# Side-chain variants of a minibinder against a flavodoxin-like protein

The target was a flavodoxin-like domain-containing protein from Clostridia.

Target sequence, possibly a single domain: METEKKMTYIHEEREPEKEKILIVSYSYSGNTHRIAREIQKLSDGDLCEIYPWQPYPMSFPELLAQVRQEVRSNYRPRLLPQPYFPKEYDVIFVGSPNWCGTIAPPLASWLYHNNLAGKVLLPFSSHCGGVPGNMQRDVERICPKSDVREVLSIINDGGDSLSGRVRLWMEKNKIDL

Starting minibinder: GEAERRRRNNRSVKRLVKRGKALLDRLRKVEEGSEEFNSLMRQINEVKDQLLVVFDDMGPDDVLPEDDDKVLFKVFFN

Here is the predicted structure of the unmutated complex.
């Protein structure tokens, strides 16, 4: 005889599910990684640092020439493997230094090679005089099916005010901490 | 000639790097969003633009002094 333990009706008061957060960053000098770590501290998200397969040159003239050419050609450098899979996350923070007025090519490559449709993307950058508007537009171009939120632009590593800046930005963009 | 062009470009880079360093040092001390902050940011962007003009005039064998590299990395590649 089958049991009638069918739970036909339960009024559940659900706590909102905490959004699963991934934090992707590329950093050359460590400034962008510091921003990413502050986001991780506040959000308890998973930290995913990305690296190009071929390291950038350590010589300034070689680096400048290579980066200018990569940006102009929309080159997508190959990346070292990452242990995190974007499909498992609801919100993805994506950060790089602002190079030549835009996102650095390793981050552009990560964005290009992952299916981010339906994800909430929060871009962030470290810069010294960059133009934040270009980063927003370029992320939207690479990820046209994502919900791309307002870019957080930080001078260098953000100094003593970083934590407050990040917290306010996350609150403004309705990210549940 | 080429030697004169190289010396001129080196003098320009040194001058611009020195100014860039001074601007970055002041920027750390001012409130983000203030008039002084915005003015310093514009001046840093002007230094970057002028450096790019000099770099576009440099040949493949031109070498930058090592001391200038640290400021240039900070200004361009942060």
């Amino acid at each position: 005889m089958e049991t009638e333990k069918k739970m036909t009706y339960i009024h559940e008061e659900r706590e909102p599910e905490k959004e699963k957060i991934l934090i992707v960053s590329y950093s050359y000098s460590g400034n962008t990684h510091r921003i990413a770590r502050e986001i991780q501290k506040l959000s308890d998200g998973d930290l995913c640092e990305i690296y190009p397969w071929q390291p950038y040159p350590m010589s300034f003239p070689e680096l400048l020439a290579q980066v200018r050419q990569e940006v102009r050609s929309n080159y997508r450098p190959r990346l070292l493997p990452q242990p995190y899979f974007p499909k498992e996350y609801d919100v993805i923070f994506v950060g790089s230094p602002n190079w030549c007025g835009t996102i650095a090519p390793p981050l552009a490559s990560w964005l290009y090679h992952n299916n981010l449709a339906g994800k909430v993307l929060l871009p962030f950058s470290s810069h010294c005089g960059g133009v934040p508007g270009n980063m927003q537009r370029d992320v939207e171009r690479i990820c046209p099916k994502s919900d791309v939120r307002e870019v957080l632009s930080i001078i260098n590593d953000g100094g003593d005010s970083l934590s407050g800046r990040v917290r306010l930005w996350m609150e403004k963009n309705k990210i549940d901490l | 000639g080429e030697a004169e062009r190289r010396r001129r470009n080196n003098r320009s880079v040194k001058r611009l790097v020195k100014r860039g360093k001074a601007l970055l040092d002041r920027l750390r001390k001012v409130e983000e969003g203030s008039e002084e902050f915005n003015s310093l940011m514009r001046q840093i962007n002007e230094v970057k633009d002028q450096l790019l003009v000099v770099f576009d005039d440099m040949g493949p064998d031109d070498v930058l002094p090592e001391d200038d590299d640290k400021v240039l990395f900070k200004v361009f590649f942060n």

All structures were computed, and every effect on binding is a prediction drawn from them, not a measurement.

Round 1. L72W seemed to diminish predicted affinity sharply relative to the starting design, the first parent. Leu72, in binder helix 3, had rested against target Phe60, whereas the variant could not be placed reliably on the target. The larger indole may have been hard to accommodate there.

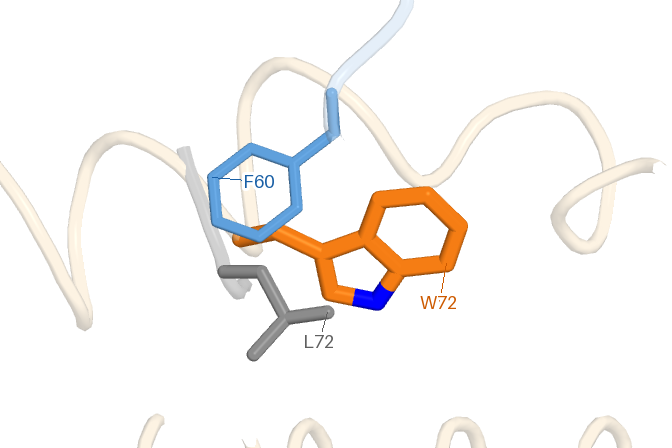
L72W beside target Phe60, with the old side chain gray, the new one orange and the target's residues blue. Dashes in these pictures mark polar contacts in a single prediction; the discussion ignores those that don't recur across predictions.

Round 2. Variant L52E behaved in the model as a compromised binder. Leu52, in binder helix 2, had met target Leu64, and with glutamate the binding geometry became uncertain. A charge was probably a poor partner for that nonpolar side chain.

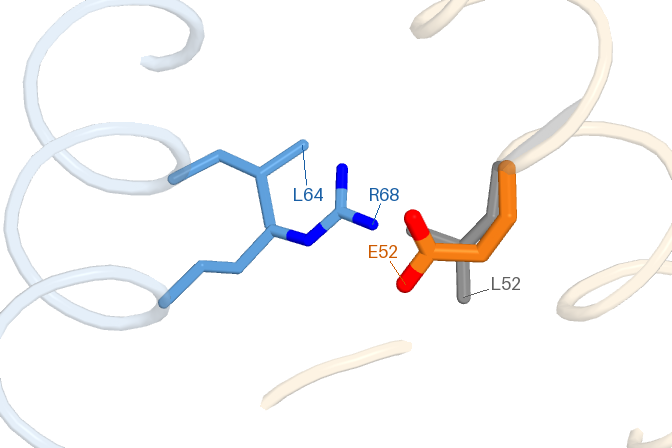
L52E, overlaid on the parent's pose, with target Leu64 and Arg68.

Round 3. Carrying L24A, the binder was predicted to bind worse than the parent. Leu24 in helix 1 had reached target Cys128, but alanine kept no stable contact. A new contact between binder Phe73 and target Met58 apparently did not compensate in this parent.

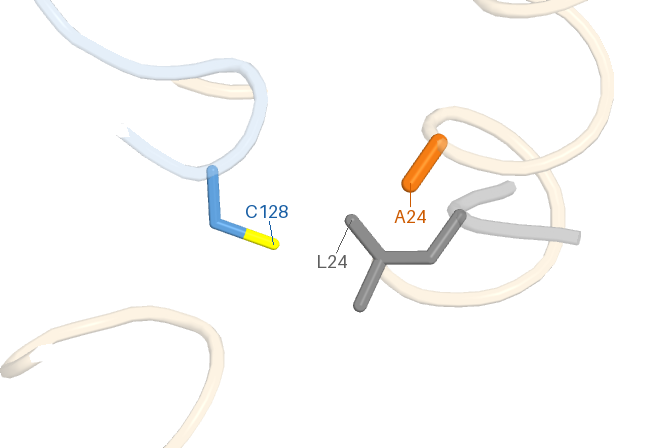
L24A beside target Cys128.

Round 4. S12T seemed to leave computed affinity intact. Neither serine nor threonine at this helix 1 position engaged the target consistently, and the parent was retained.

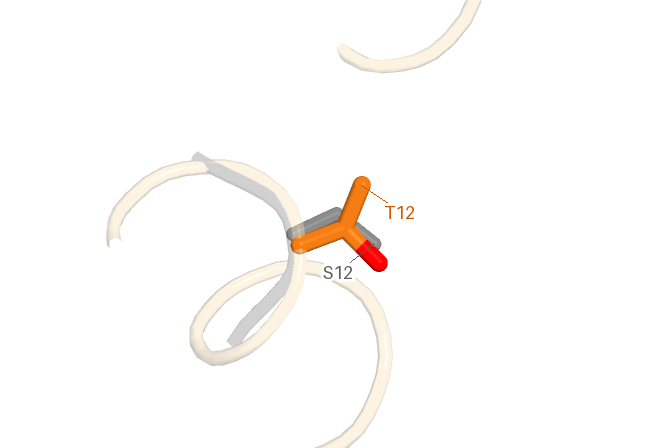
S12T, with no target residue near enough to be drawn.

Round 5. The variant with K48V and L72M was modelled as a severely compromised binder. Lys48 in helix 2 had grazed target Gly129, and binder Leu72 had lain against target Phe60. With no dependable placement for the variant and neither mutation tried alone, the loss could not be assigned to either.

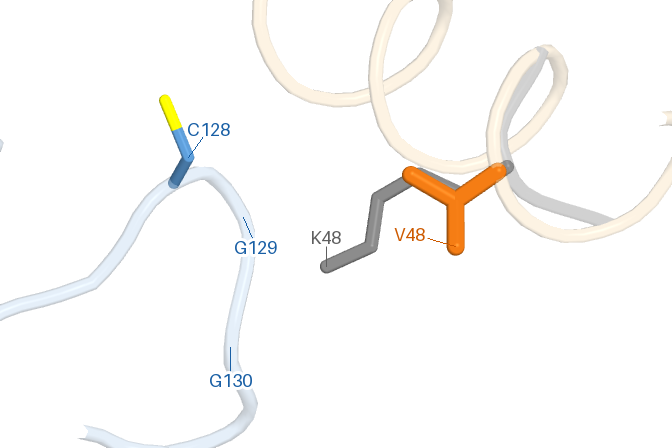
K48V, overlaid on the parent's pose, with target Cys128, Gly129 and Gly130.

Round 6. With N78L, the binder was expected to bind far worse than the parent. Its terminal Asn78 had hydrogen-bonded to target Asn31, Ser126 and the backbone of His127, and through its own backbone to target Ser29. The variant's placement was uncertain, plausibly because leucine, though similar in size, cannot supply the amide's hydrogen bonds.

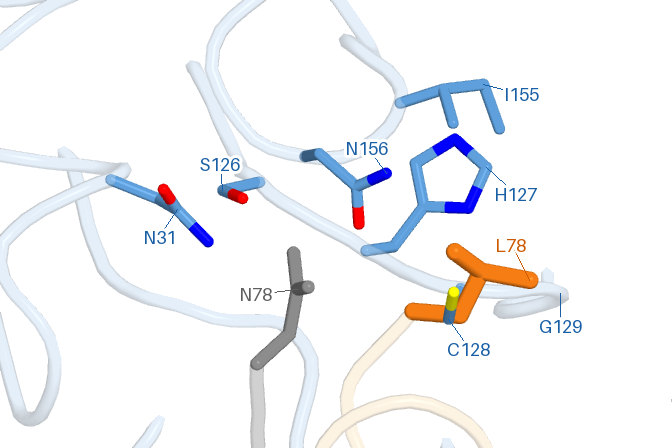
N78L, overlaid on the parent's pose, among target residues including Asn31, Ser126, His127 and Asn156.

Round 7. V75L seemed to enhance predicted affinity greatly, and the variant became the parent. In helix 3, leucine only brushed target Cys128, as valine had. Binder Asn78 gained a hydrogen bond to target Asn156, but binder Phe73 left target Ser59, and the backbones of binder Phe77 and Asn78 lost their bonds to target Trp99 and Ser29. These contacts did not explain the gain, although leucine's greater helix propensity may have contributed.

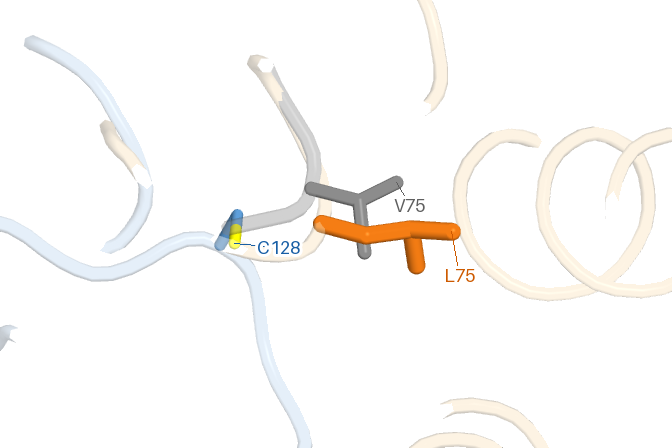
V75L beside target Cys128.

Round 8. The variant with N45L and L72W behaved in the model as a much poorer binder. Leu45 in helix 2 kept asparagine's contact with target Gly130, and binder Trp72 still met target Phe60. Binder Lys48 and Asn78 even gained hydrogen bonds, so the contacts left the loss unexplained. Round 1 cast suspicion on tryptophan without clearing N45L.

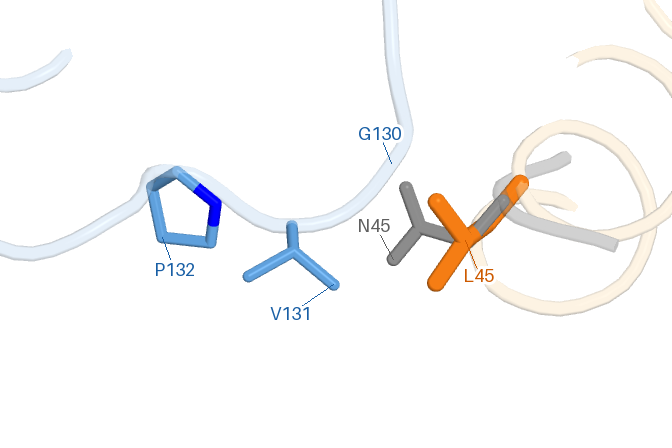
N45L with target Gly130, Val131 and Pro132.

Round 9. Carrying N45Q, the binder was predicted to bind better than the parent, which it replaced. Glutamine kept the contact with target Gly130, reached Val131 and hydrogen-bonded to its backbone. Binder Met41 gained a main-chain hydrogen bond with target Gly130, while binder Asn78 lost its bond to target Asn156. The extra methylene probably brought the amide within reach of this loop's backbone.

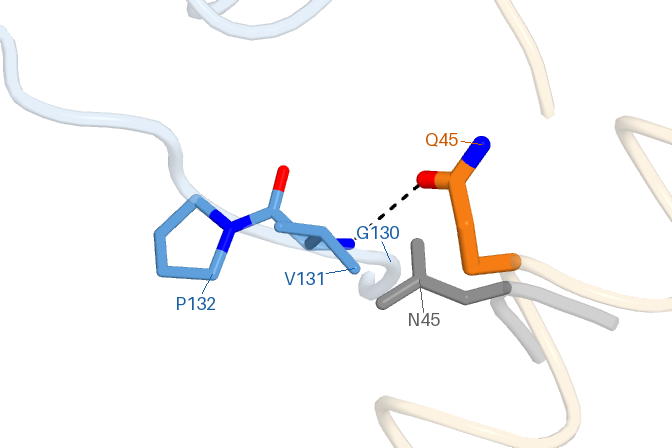
N45Q with target Gly130, Val131 and Pro132.

Round 10. L24A and F73K together seemed to enhance modelled affinity, and both were carried forward. Ala24 only skimmed target Cys128. In helix 3, Lys73 preserved phenylalanine's contacts with target Tyr28, Phe60 and Leu63 and added a hydrogen bond to the backbone of Met58, as suits a hydrocarbon stem with a polar tip. Binder Arg28, Lys48 and Asp69 gained interactions with target Ile155, Gly129 and Ser59, respectively, while binder Glu32 left target Ile155 and binder Asn78 lost its bond to the target's His127 backbone. Since L24A alone had fared worse in an earlier parent, lysine was the likelier contributor, though it was never tested separately.

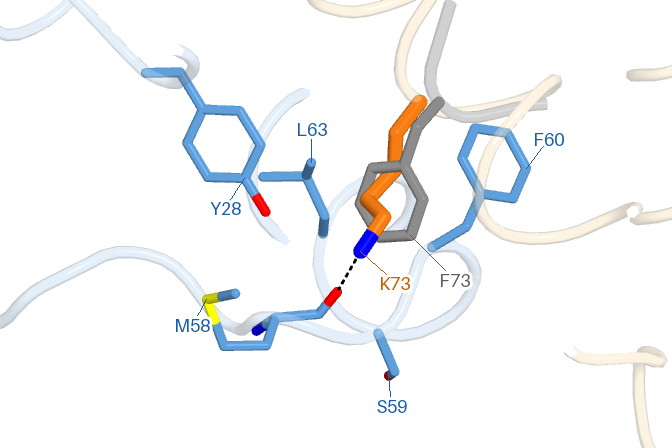
F73K with target Tyr28, Met58, Ser59, Phe60 and Leu63.

Round 11. Variant L75I was computed to be about equivalent to the parent and was not kept. Isoleucine, like leucine, made only glancing contact with target Cys128. Binder Asn78 settled against target Ser126 and recovered its bond to the His127 backbone, without evident benefit.

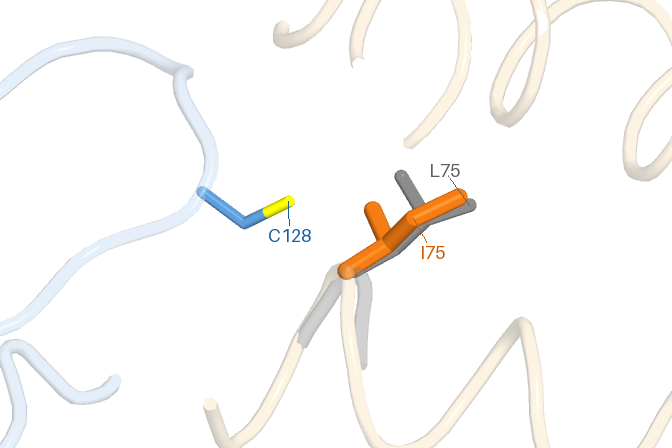
L75I beside target Cys128.

Round 12. With D69Q, the binder was expected to bind like the parent, which stayed in place. Asp69 in helix 3 had touched target Ser59 and Phe60 and hydrogen-bonded to the latter's backbone. Glutamine kept both interactions with Phe60, suggesting that the charge was dispensable. The Ser59 contact lapsed, as did that between binder Leu52 and target Arg68.

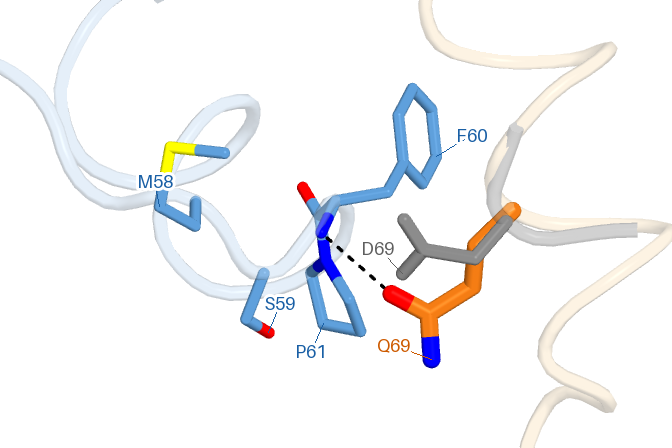
D69Q with target Met58, Ser59, Phe60 and Pro61.

Round 13. E32L with F55I seemed to leave predicted affinity intact, and neither was adopted. In a binder loop, Leu32 gave up glutamate's salt bridge to target Arg165. In helix 2, Ile55 still met target Phe60 but no longer Leu64. Binder Phe37 and Leu52 also parted from target Ile155 and Arg68. Either these contacts mattered little or the mutations had offsetting effects.

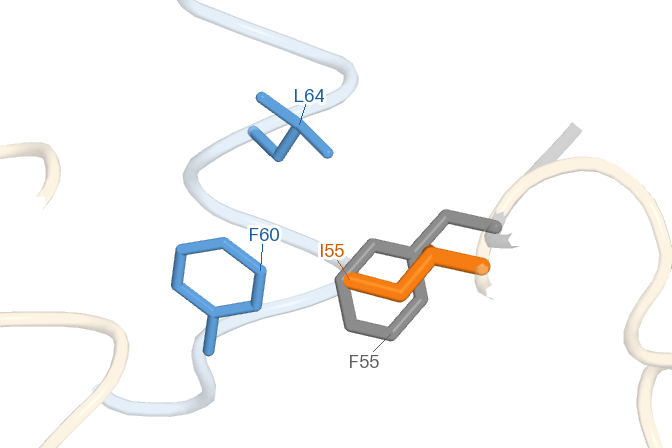
F55I with target Phe60 and Leu64.

Round 14. The variant with L52I and L64V behaved in the model as an improved binder and became the parent. Ile52 sat more lightly against target Leu64 and Arg68 than leucine had, and the binder's loop residue Val64 kept target Pro61 but released Phe60. Meanwhile binder Phe55 gained target Pro61, and binder Phe76 gained target Leu64. The pair may have let these rings settle closer, but neither mutation could be credited alone.

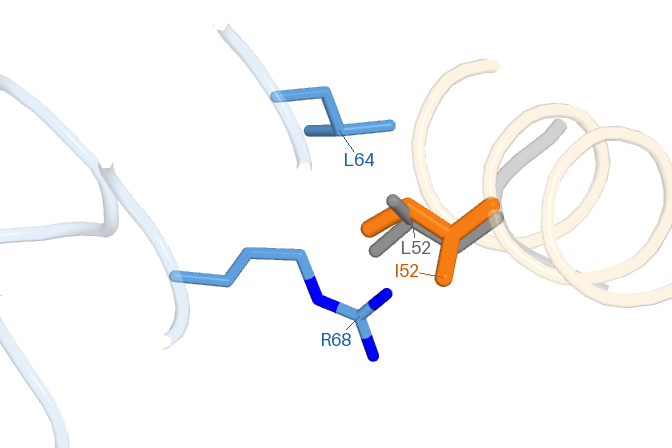
L52I with target Leu64 and Arg68.

Round 15. Carrying I44L and L75W, the binder was predicted to bind worse than the parent. Leu44 in helix 2 retained target Gly129 but lost Gly130. Trp75, for all its bulk, engaged target Cys128 no more than leucine had, and binder Asn78 lost contact with that cysteine. This round alone could not separate the two effects.

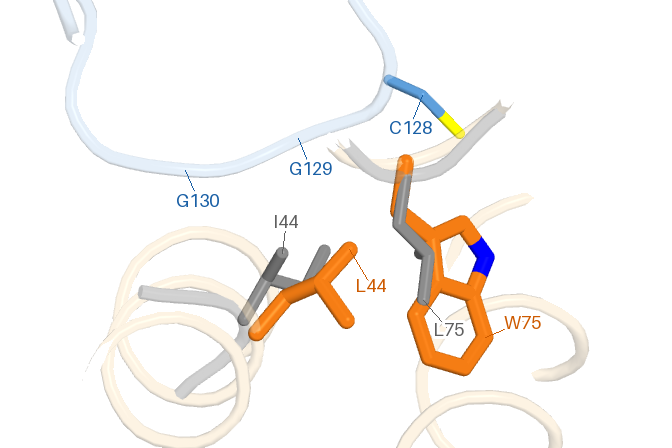
I44L and L75W with target Cys128, Gly129 and Gly130.

Round 16. I44L alone seemed to leave computed affinity about unchanged and was not kept. The contact with target Gly130 again disappeared, along with hydrogen bonds from binder Met41 to that glycine and from binder Asn78 to target Asn156. This tolerance pointed to tryptophan, alone or in combination, as the liability in round 15.

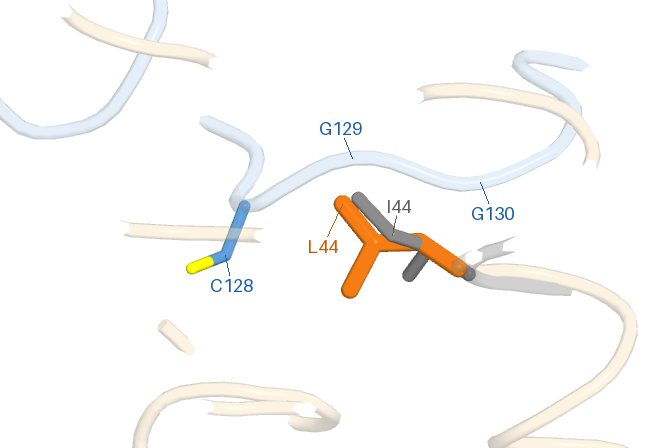
I44L with target Cys128, Gly129 and Gly130.

Round 17. The variant with A24G and F76L was modelled as a compromised binder. Gly24 lost alanine's faint contact with target Cys128, and Leu76 in helix 3 held target Phe60 but not Leu64, although binder Ile52 closed on target Arg68. Glycine may have loosened helix 1, or the smaller Leu76 may have covered too little nonpolar surface.

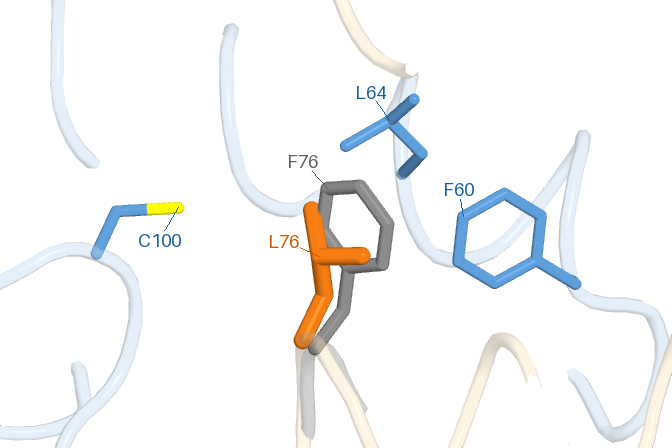
F76L with target Phe60, Leu64 and Cys100.

The best design overall was that of round 14, combining L24A, N45Q, L52I, L64V, F73K and V75L. It was predicted to bind far better than the start, through a confidently modelled interface.

Final sequence: GEAERRRRNNRSVKRLVKRGKALADRLRKVEEGSEEFNSLMRQIQEVKDQLIVVFDDMGPDDVVPEDDDKVLKKLFFN

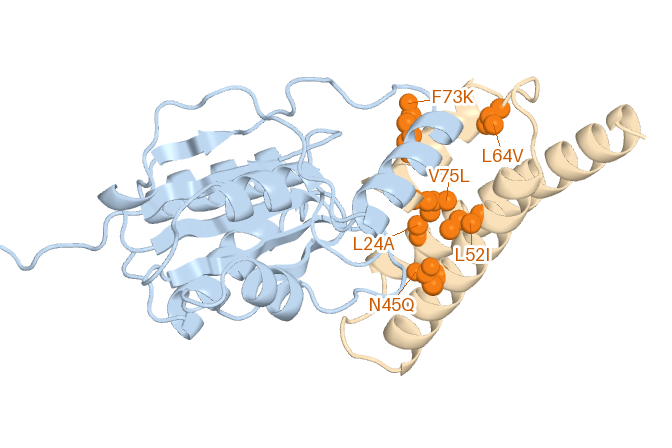
The final complex, with the target pale blue, the binder pale orange and side chains that differ from the start as orange spheres.

The predictions favored nonpolar cover for the target patch around Phe60, Leu63 and Leu64, supplied by binder Phe55, Leu72, Phe76 and Phe77, with Ile52 and Val64 alongside. At its rim they favored side chains that could also bond to the target's backbone: lysine at binder position 73, and aspartate or glutamine at 69. Binder Asp56 paired with target Arg68, though that salt bridge was never tested.

Along the target loop from His127 to Val131, the predictions favored well-placed amides, namely binder Gln45 and the terminal Asn78, which also bonded to target Asn31 and Asn156. Binder Met41, Ile44 and Lys48 lined this loop, and position 75 did best with leucine or isoleucine despite scant contact. The predictions argued against tryptophan at binder position 72 and probably at 75, glutamate at 52, leucine at 78, and the pairs K48V with L72M and A24G with F76L. Alanine at 24 was favored only in the company of Lys73.